Engineer: The target is the cobalamin biosynthesis protein CbiX from Fusobacteriia: MRGILVVGHGSKVLEVNKNFKELIEVLRQKTGRDVRGANLTLAVPMLKDVIQSMYAEGFREITVIPYFLSNGSHVTEHIPKILKEMESNLKNLSFLLESSLLLNSLVIKAIEEKINNN

The starting design is a 70-residue minibinder: MSIKEIKDMLTILRAQRSTLAVSYDIIDSETGPGNKPAQALLAKIQSTMDRIDRLIAILEERKREAIAAQ

Modelled complex:
Amino acid sequence: MRGILVVGHGSKVLEVNKNFKELIEVLRQKTGRDVRGANLTLAVPMLKDVIQSMYAEGFREITVIPYFLSNGSHVTEHIPKILKEMESNLKNLSFLLESSLLLNSLVIKAIEEKINNN
Amino acid sequence: MSIKEIKDMLTILRAQRSTLAVSYDIIDSETGPGNKPAQALLAKIQSTMDRIDRLIAILEERKREAIAAQ
Repeated sequence: MRGILVVGHGSKVLEVNKNFKELIEVLRQKTGRDVRGANLTLAVPMLKDVIQSMYAEGFREITVIPYFLSNGSHVTEHIPKILKEMESNLKNLSFLLESSLLLNSLVIKAIEEKINNN
Repeated sequence: MSIKEIKDMLTILRAQRSTLAVSYDIIDSETGPGNKPAQALLAKIQSTMDRIDRLIAILEERKREAIAAQ
């Protein structure tokens, strides 16, 4: 089974975590895909726990999409290290790590066009 | 636009906005004002948040208008 896992940073600000959960639900509805959400820190569900749950459900190929930006280790070091650890501990599990598209203007432009065209 | 379409766009924009705010704080706390690439990224995050804020305001007004027209 192939899965899609969107990874937020997590936050002590509850509204941030709520907005992230709502985004995951919209993505599930719009794509018809089994999109999952996880947090790297500060909020549940945590990344390792979600991967373990997905593996137990039969997922073996997971596309990982970071949904935050940092100037440093989270995307370039921390997430890949966790994914490598999970791959070595769980048989036949593989990941595709995508870059974050959070600053990509395509979604913003699509919404602007929808507004302008009514 | 349907009320459903407006709500979905607002959900997407609010998630992007709040996540950019978290990203801004992380980058700002990890760098100093002398880190020119980080400062450029912070500026781009801010301008993106400003653009999103304008879109949210428009969509919230359109949602109010659509509800009132029911």

Where does it sit?

Analyst: The binder's first helix lies along the target helix carrying N19, L23 and V26 and reaches the target loops around Y67 and L102. Both binder helices meet a hydrophobic target stretch that includes L103, I108, I111 and I115. All structures and binding effects here are predictions from computer-generated interfaces, not measurements.

Engineer: Does the binder swap S23D favour binding or disfavour it?

Analyst: It favours predicted binding, and this design becomes the parent. Serine and aspartate at this first-helix position both touch target L69 and hydrogen-bond to its backbone. Binder I26 loses contact with target H9, and binder I27 with target S70, so the contacts don't explain the gain.

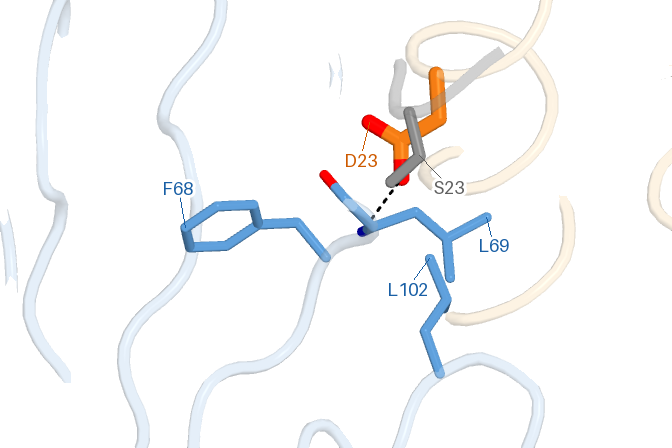
S23D beside target F68, L69 and L102, with the old side chain gray, the new one orange and target residues blue. Dashes in these pictures mark polar contacts in a single prediction; the text goes by what most predictions agree on, which may be fewer bonds.

Engineer: What is your best estimate: does R51Y strengthen, weaken or preserve binding?

Analyst: It weakens it, by this estimate. In the second helix, arginine rests on target I108 and forms a salt bridge with target E112. Tyrosine touches both and hydrogen-bonds to the glutamate, but a neutral hydroxyl probably cannot replace the charge pairing.

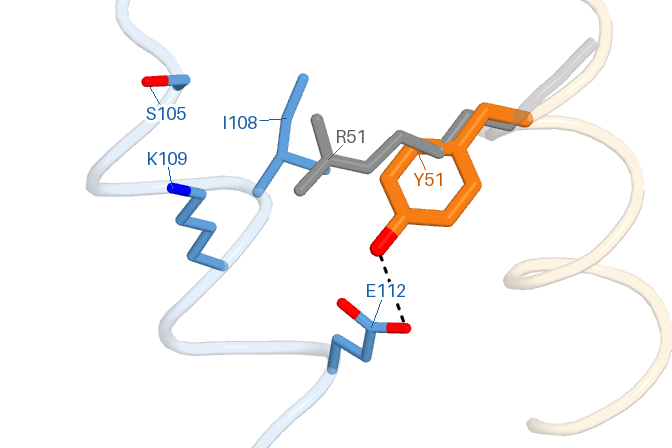
R51Y with target I108, K109 and E112.

Engineer: What does A15L do to affinity?

Analyst: It lowers predicted affinity sharply. This first-helix alanine nestles against target N19 and L23, and with leucine the binder has no reliable placement. The space is probably too tight for a larger side chain.

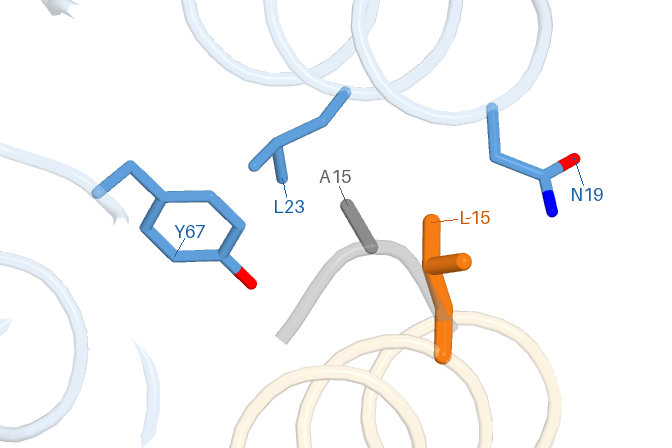
A15L with target N19, L23 and Y67.

Engineer: Does L20W/L55I strengthen or weaken the complex?

Analyst: It greatly weakens the modelled complex. The parent's L20, in the first helix, lies against target L102 and L103, while its L55, in the second, meets target E112. No dependable arrangement emerges for the variant. Tryptophan's bulk or isoleucine's branching near the backbone could be responsible, but the effects cannot be separated.

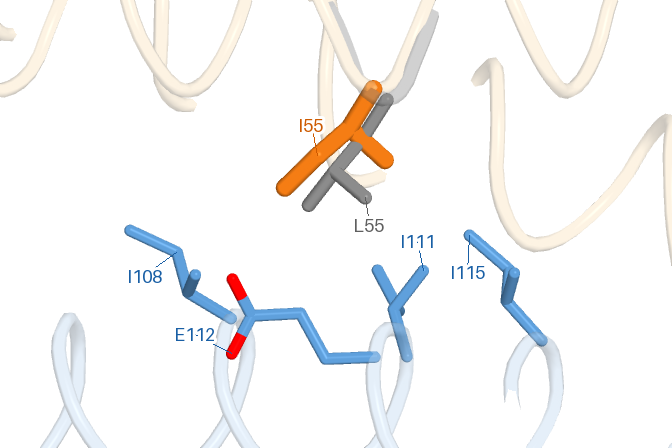
L55I with target I108, I111, E112 and I115.

Engineer: Would you label E30D a gain, a loss or neutral?

Analyst: A large predicted loss. The first-helix glutamate only grazes target N71, and the shorter aspartate has no consistent partner. Farther away, binder Q16 loses its hydrogen bonds with target Y67 and L102, though it now leans on the latter. The swap may shift how the whole helix sits.

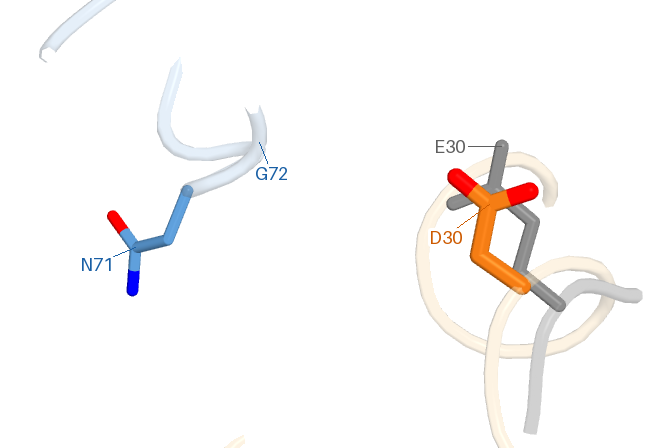
E30D with target N71 and G72.

Engineer: Tell me whether L41I binds better or worse than the parent.

Analyst: Far worse, as computed. This second-helix leucine brushes target L103, whereas isoleucine makes no lasting contact, and binder T48 loses that same target residue. Isoleucine's branching may disturb local packing, but these small changes hardly explain so large a drop.

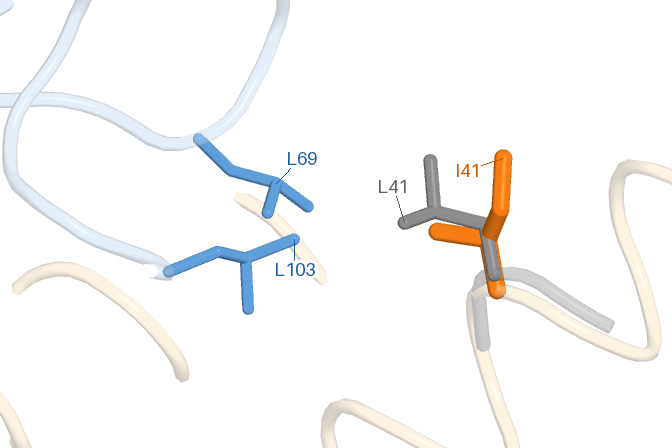
L41I with target L69 and L103.

Engineer: Is S18N favourable or unfavourable for binding?

Analyst: Strongly unfavourable, in the prediction. From the first helix, serine touches target V16 and hydrogen-bonds to target N19, which asparagine merely skims. Binder Q16, T19 and L20 all lose contacts with target L102, and the glutamine turns to target N104 and V107. The larger side chain may nudge the helix out of position.

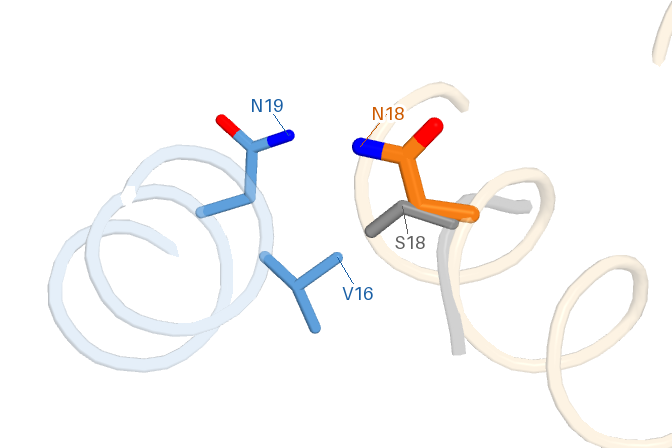
S18N with target V16 and N19.

Engineer: By your estimate, does L13V strengthen, weaken or preserve binding?

Analyst: It is expected to weaken it greatly. This first-helix leucine sits against target I111, which valine scarcely reaches. The hydrophobic contact seems to need leucine's length, and valine is also less suited to a helix.

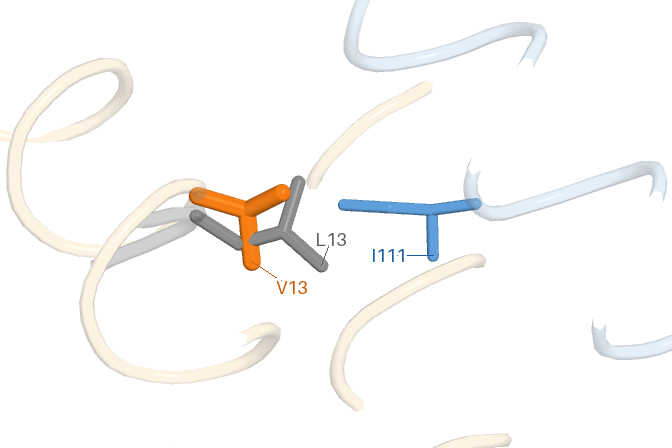
L13V with target I111.

Engineer: How does E5L/Q16L affect affinity?

Analyst: Predicted affinity falls steeply. In the parent's first helix, E5 forms a salt bridge with target K114. Binder Q16 hydrogen-bonds with target Y67 and L102 and touches target I108. The variant cannot be placed with confidence. Leucine side chains offer neither charge nor hydrogen bonds, so either swap could be costly.

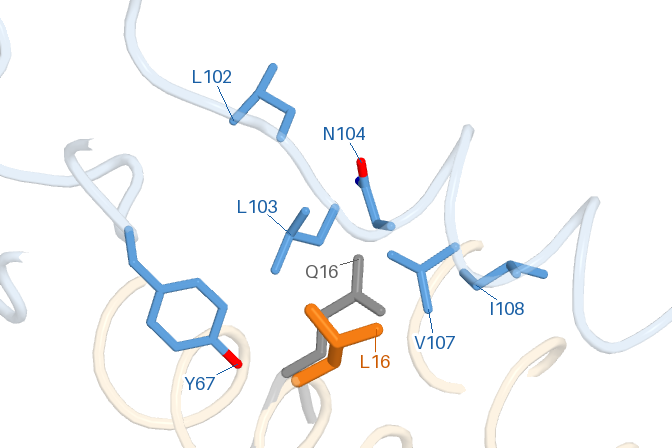
Q16L with target Y67, L102, L103 and I108.

Engineer: Does R14S make the complex stronger or weaker?

Analyst: Much weaker, as modelled. Either residue at this first-helix position only brushes target N19. Elsewhere, binder K4 loses its hydrogen bond to target Q29, and binder Q16 and L20 lose contacts with target L102, although some new packing appears. The effect looks indirect, perhaps because serine supports a helix less well than arginine.

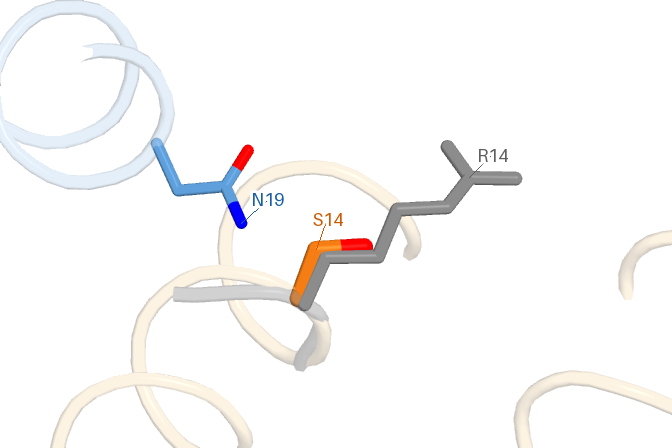
R14S with target N19.

Engineer: Is Q16E a gain, a loss or neutral for binding?

Analyst: A predicted gain, so the parent now carries S23D/Q16E. Glutamate keeps the backbone hydrogen bond with target Y67. It rests against target L102 and bonds to the backbone of target L103, whereas glutamine bonds to that of L102 and touches target I108. A carboxylate is a good acceptor for backbone NH groups, which may suit this loop.

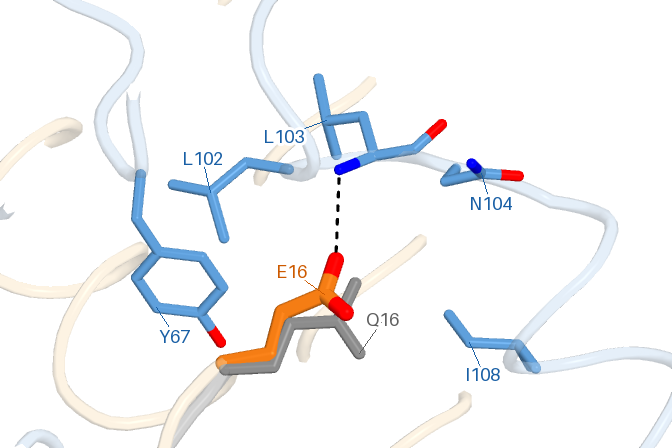
Q16E with target Y67, L102, L103 and N104.

Engineer: Does L20Y/R62W leave binding better or worse than in that parent?

Analyst: Far worse, by prediction. Binder position 20 trades target L103 for target L69. In the second helix, tryptophan touches target I115 and N118 but lacks arginine's hydrogen bonds to their backbones. Binder E16 also loses its bond to target L103. Crowding at position 20, lost polar contacts at 62, or both could account for it.

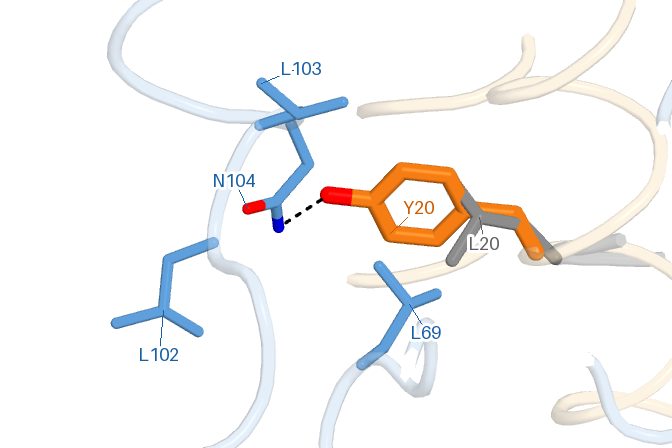
L20Y with target L69, L102 and L103.

Engineer: Does L59F/R62F favour or disfavour binding?

Analyst: It heavily disfavours computed binding. In the second helix, F59 keeps leucine's contact with target I115 and adds target I111. Binder F62 hardly reaches target I115 and gives up arginine's hydrogen bonds, while binder E16 again loses its bond to target L103. Added hydrophobic contact apparently fails to compensate, though neither swap is tested alone.

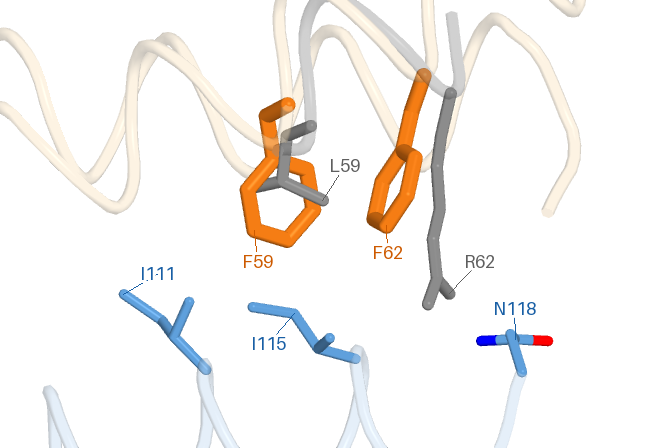
L59F/R62F with target I111, I115 and N118.

Engineer: Would you estimate that A15G strengthens, weakens or preserves binding?

Analyst: It weakens it severely, by this estimate. The parent's alanine fits against target N19, L23 and Y67, and glycine yields no trustworthy placement. Together with A15L, this suggests that a methyl group is the size that fits: leucine overfills the space, while glycine leaves it empty and loosens the helix.

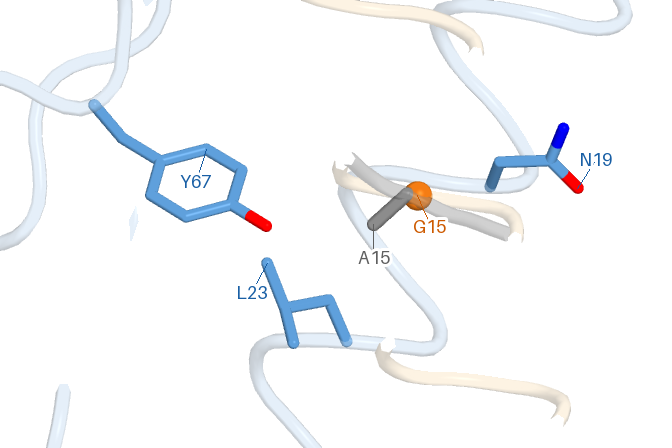
A15G with target N19, L23 and Y67.

Engineer: What happens to affinity with I45Y?

Analyst: It is predicted to drop a long way. This second-helix isoleucine presses against target L69. With tyrosine there is no convincing bound arrangement to inspect, so poor accommodation of the ring is only an inference.

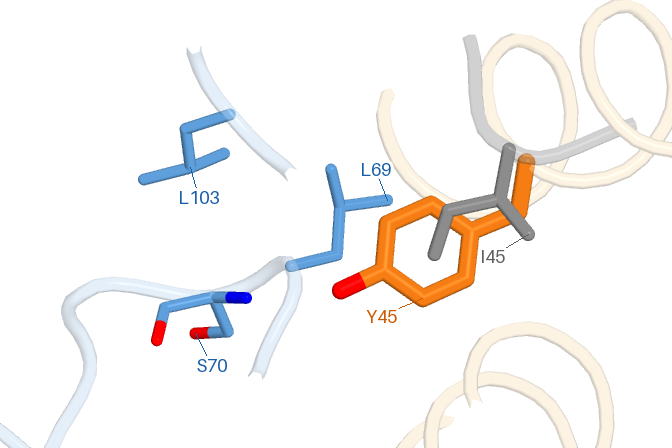
I45Y with target L69, S70 and L103.

Engineer: Does T11V/T19A strengthen or weaken the complex?

Analyst: It strengthens the predicted complex, and both first-helix swaps are kept. Valine retains threonine's contacts with target E22 and V26, with a methyl in place of the hydroxyl. Alanine stays against target Y67 and L102 but lets go of target F68, and binder I12 gains target I111. Burying fewer hydroxyls may help, as may alanine's preference for helices, but neither swap can be credited alone.

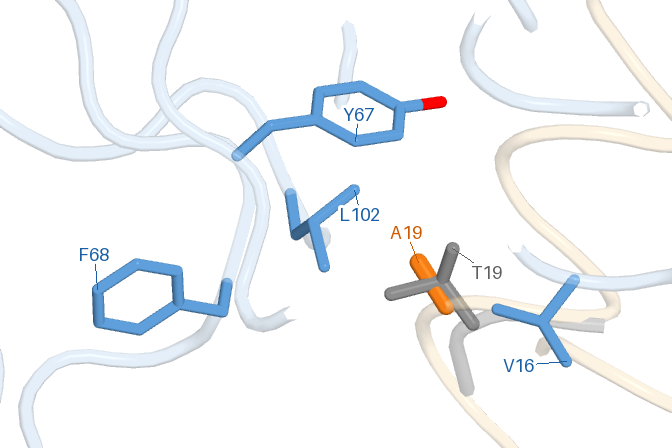
T19A with target Y67, F68 and L102.

Engineer: Which design is best overall?

Analyst: T11V/Q16E/T19A/S23D, which has a confidently modelled interface and is predicted to bind far better than the start: MSIKEIKDMLVILRAERSALAVDYDIIDSETGPGNKPAQALLAKIQSTMDRIDRLIAILEERKREAIAAQ

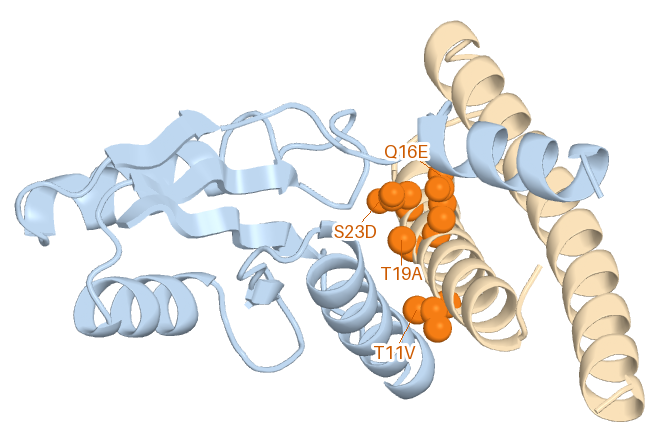
The final complex, with the target pale blue, the binder pale orange and side chains that differ from the start as orange spheres.

Engineer: What does this target want from a binder?

Analyst: The predictions favour a close-fitting first helix with small side chains in the middle: alanine at 15 and serine at 18, both facing target N19. They favour acidic residues at binder positions 16 and 23, bonding to the backbones of target L103 and L69 respectively. Binder V11 and A19 are supported as a pair.

Aliphatic side chains supply much of the hydrophobic contact, with binder L13 on target I111, binder L20 on target L102 and L103, and binder I45 on target L69. Around them, the best design pairs its R51 with target E112, its E5 with target K114, and its R62 with the backbone of target I115 and N118.

The predictions argue against resizing binder positions 15 or 18, shortening 13, or giving up those polar pairings. Every design that adds an aromatic ring fares worse, although several carry two swaps. They also favour keeping binder R14, E30 and L41, so a residue that makes little contact with the target is not necessarily free to change.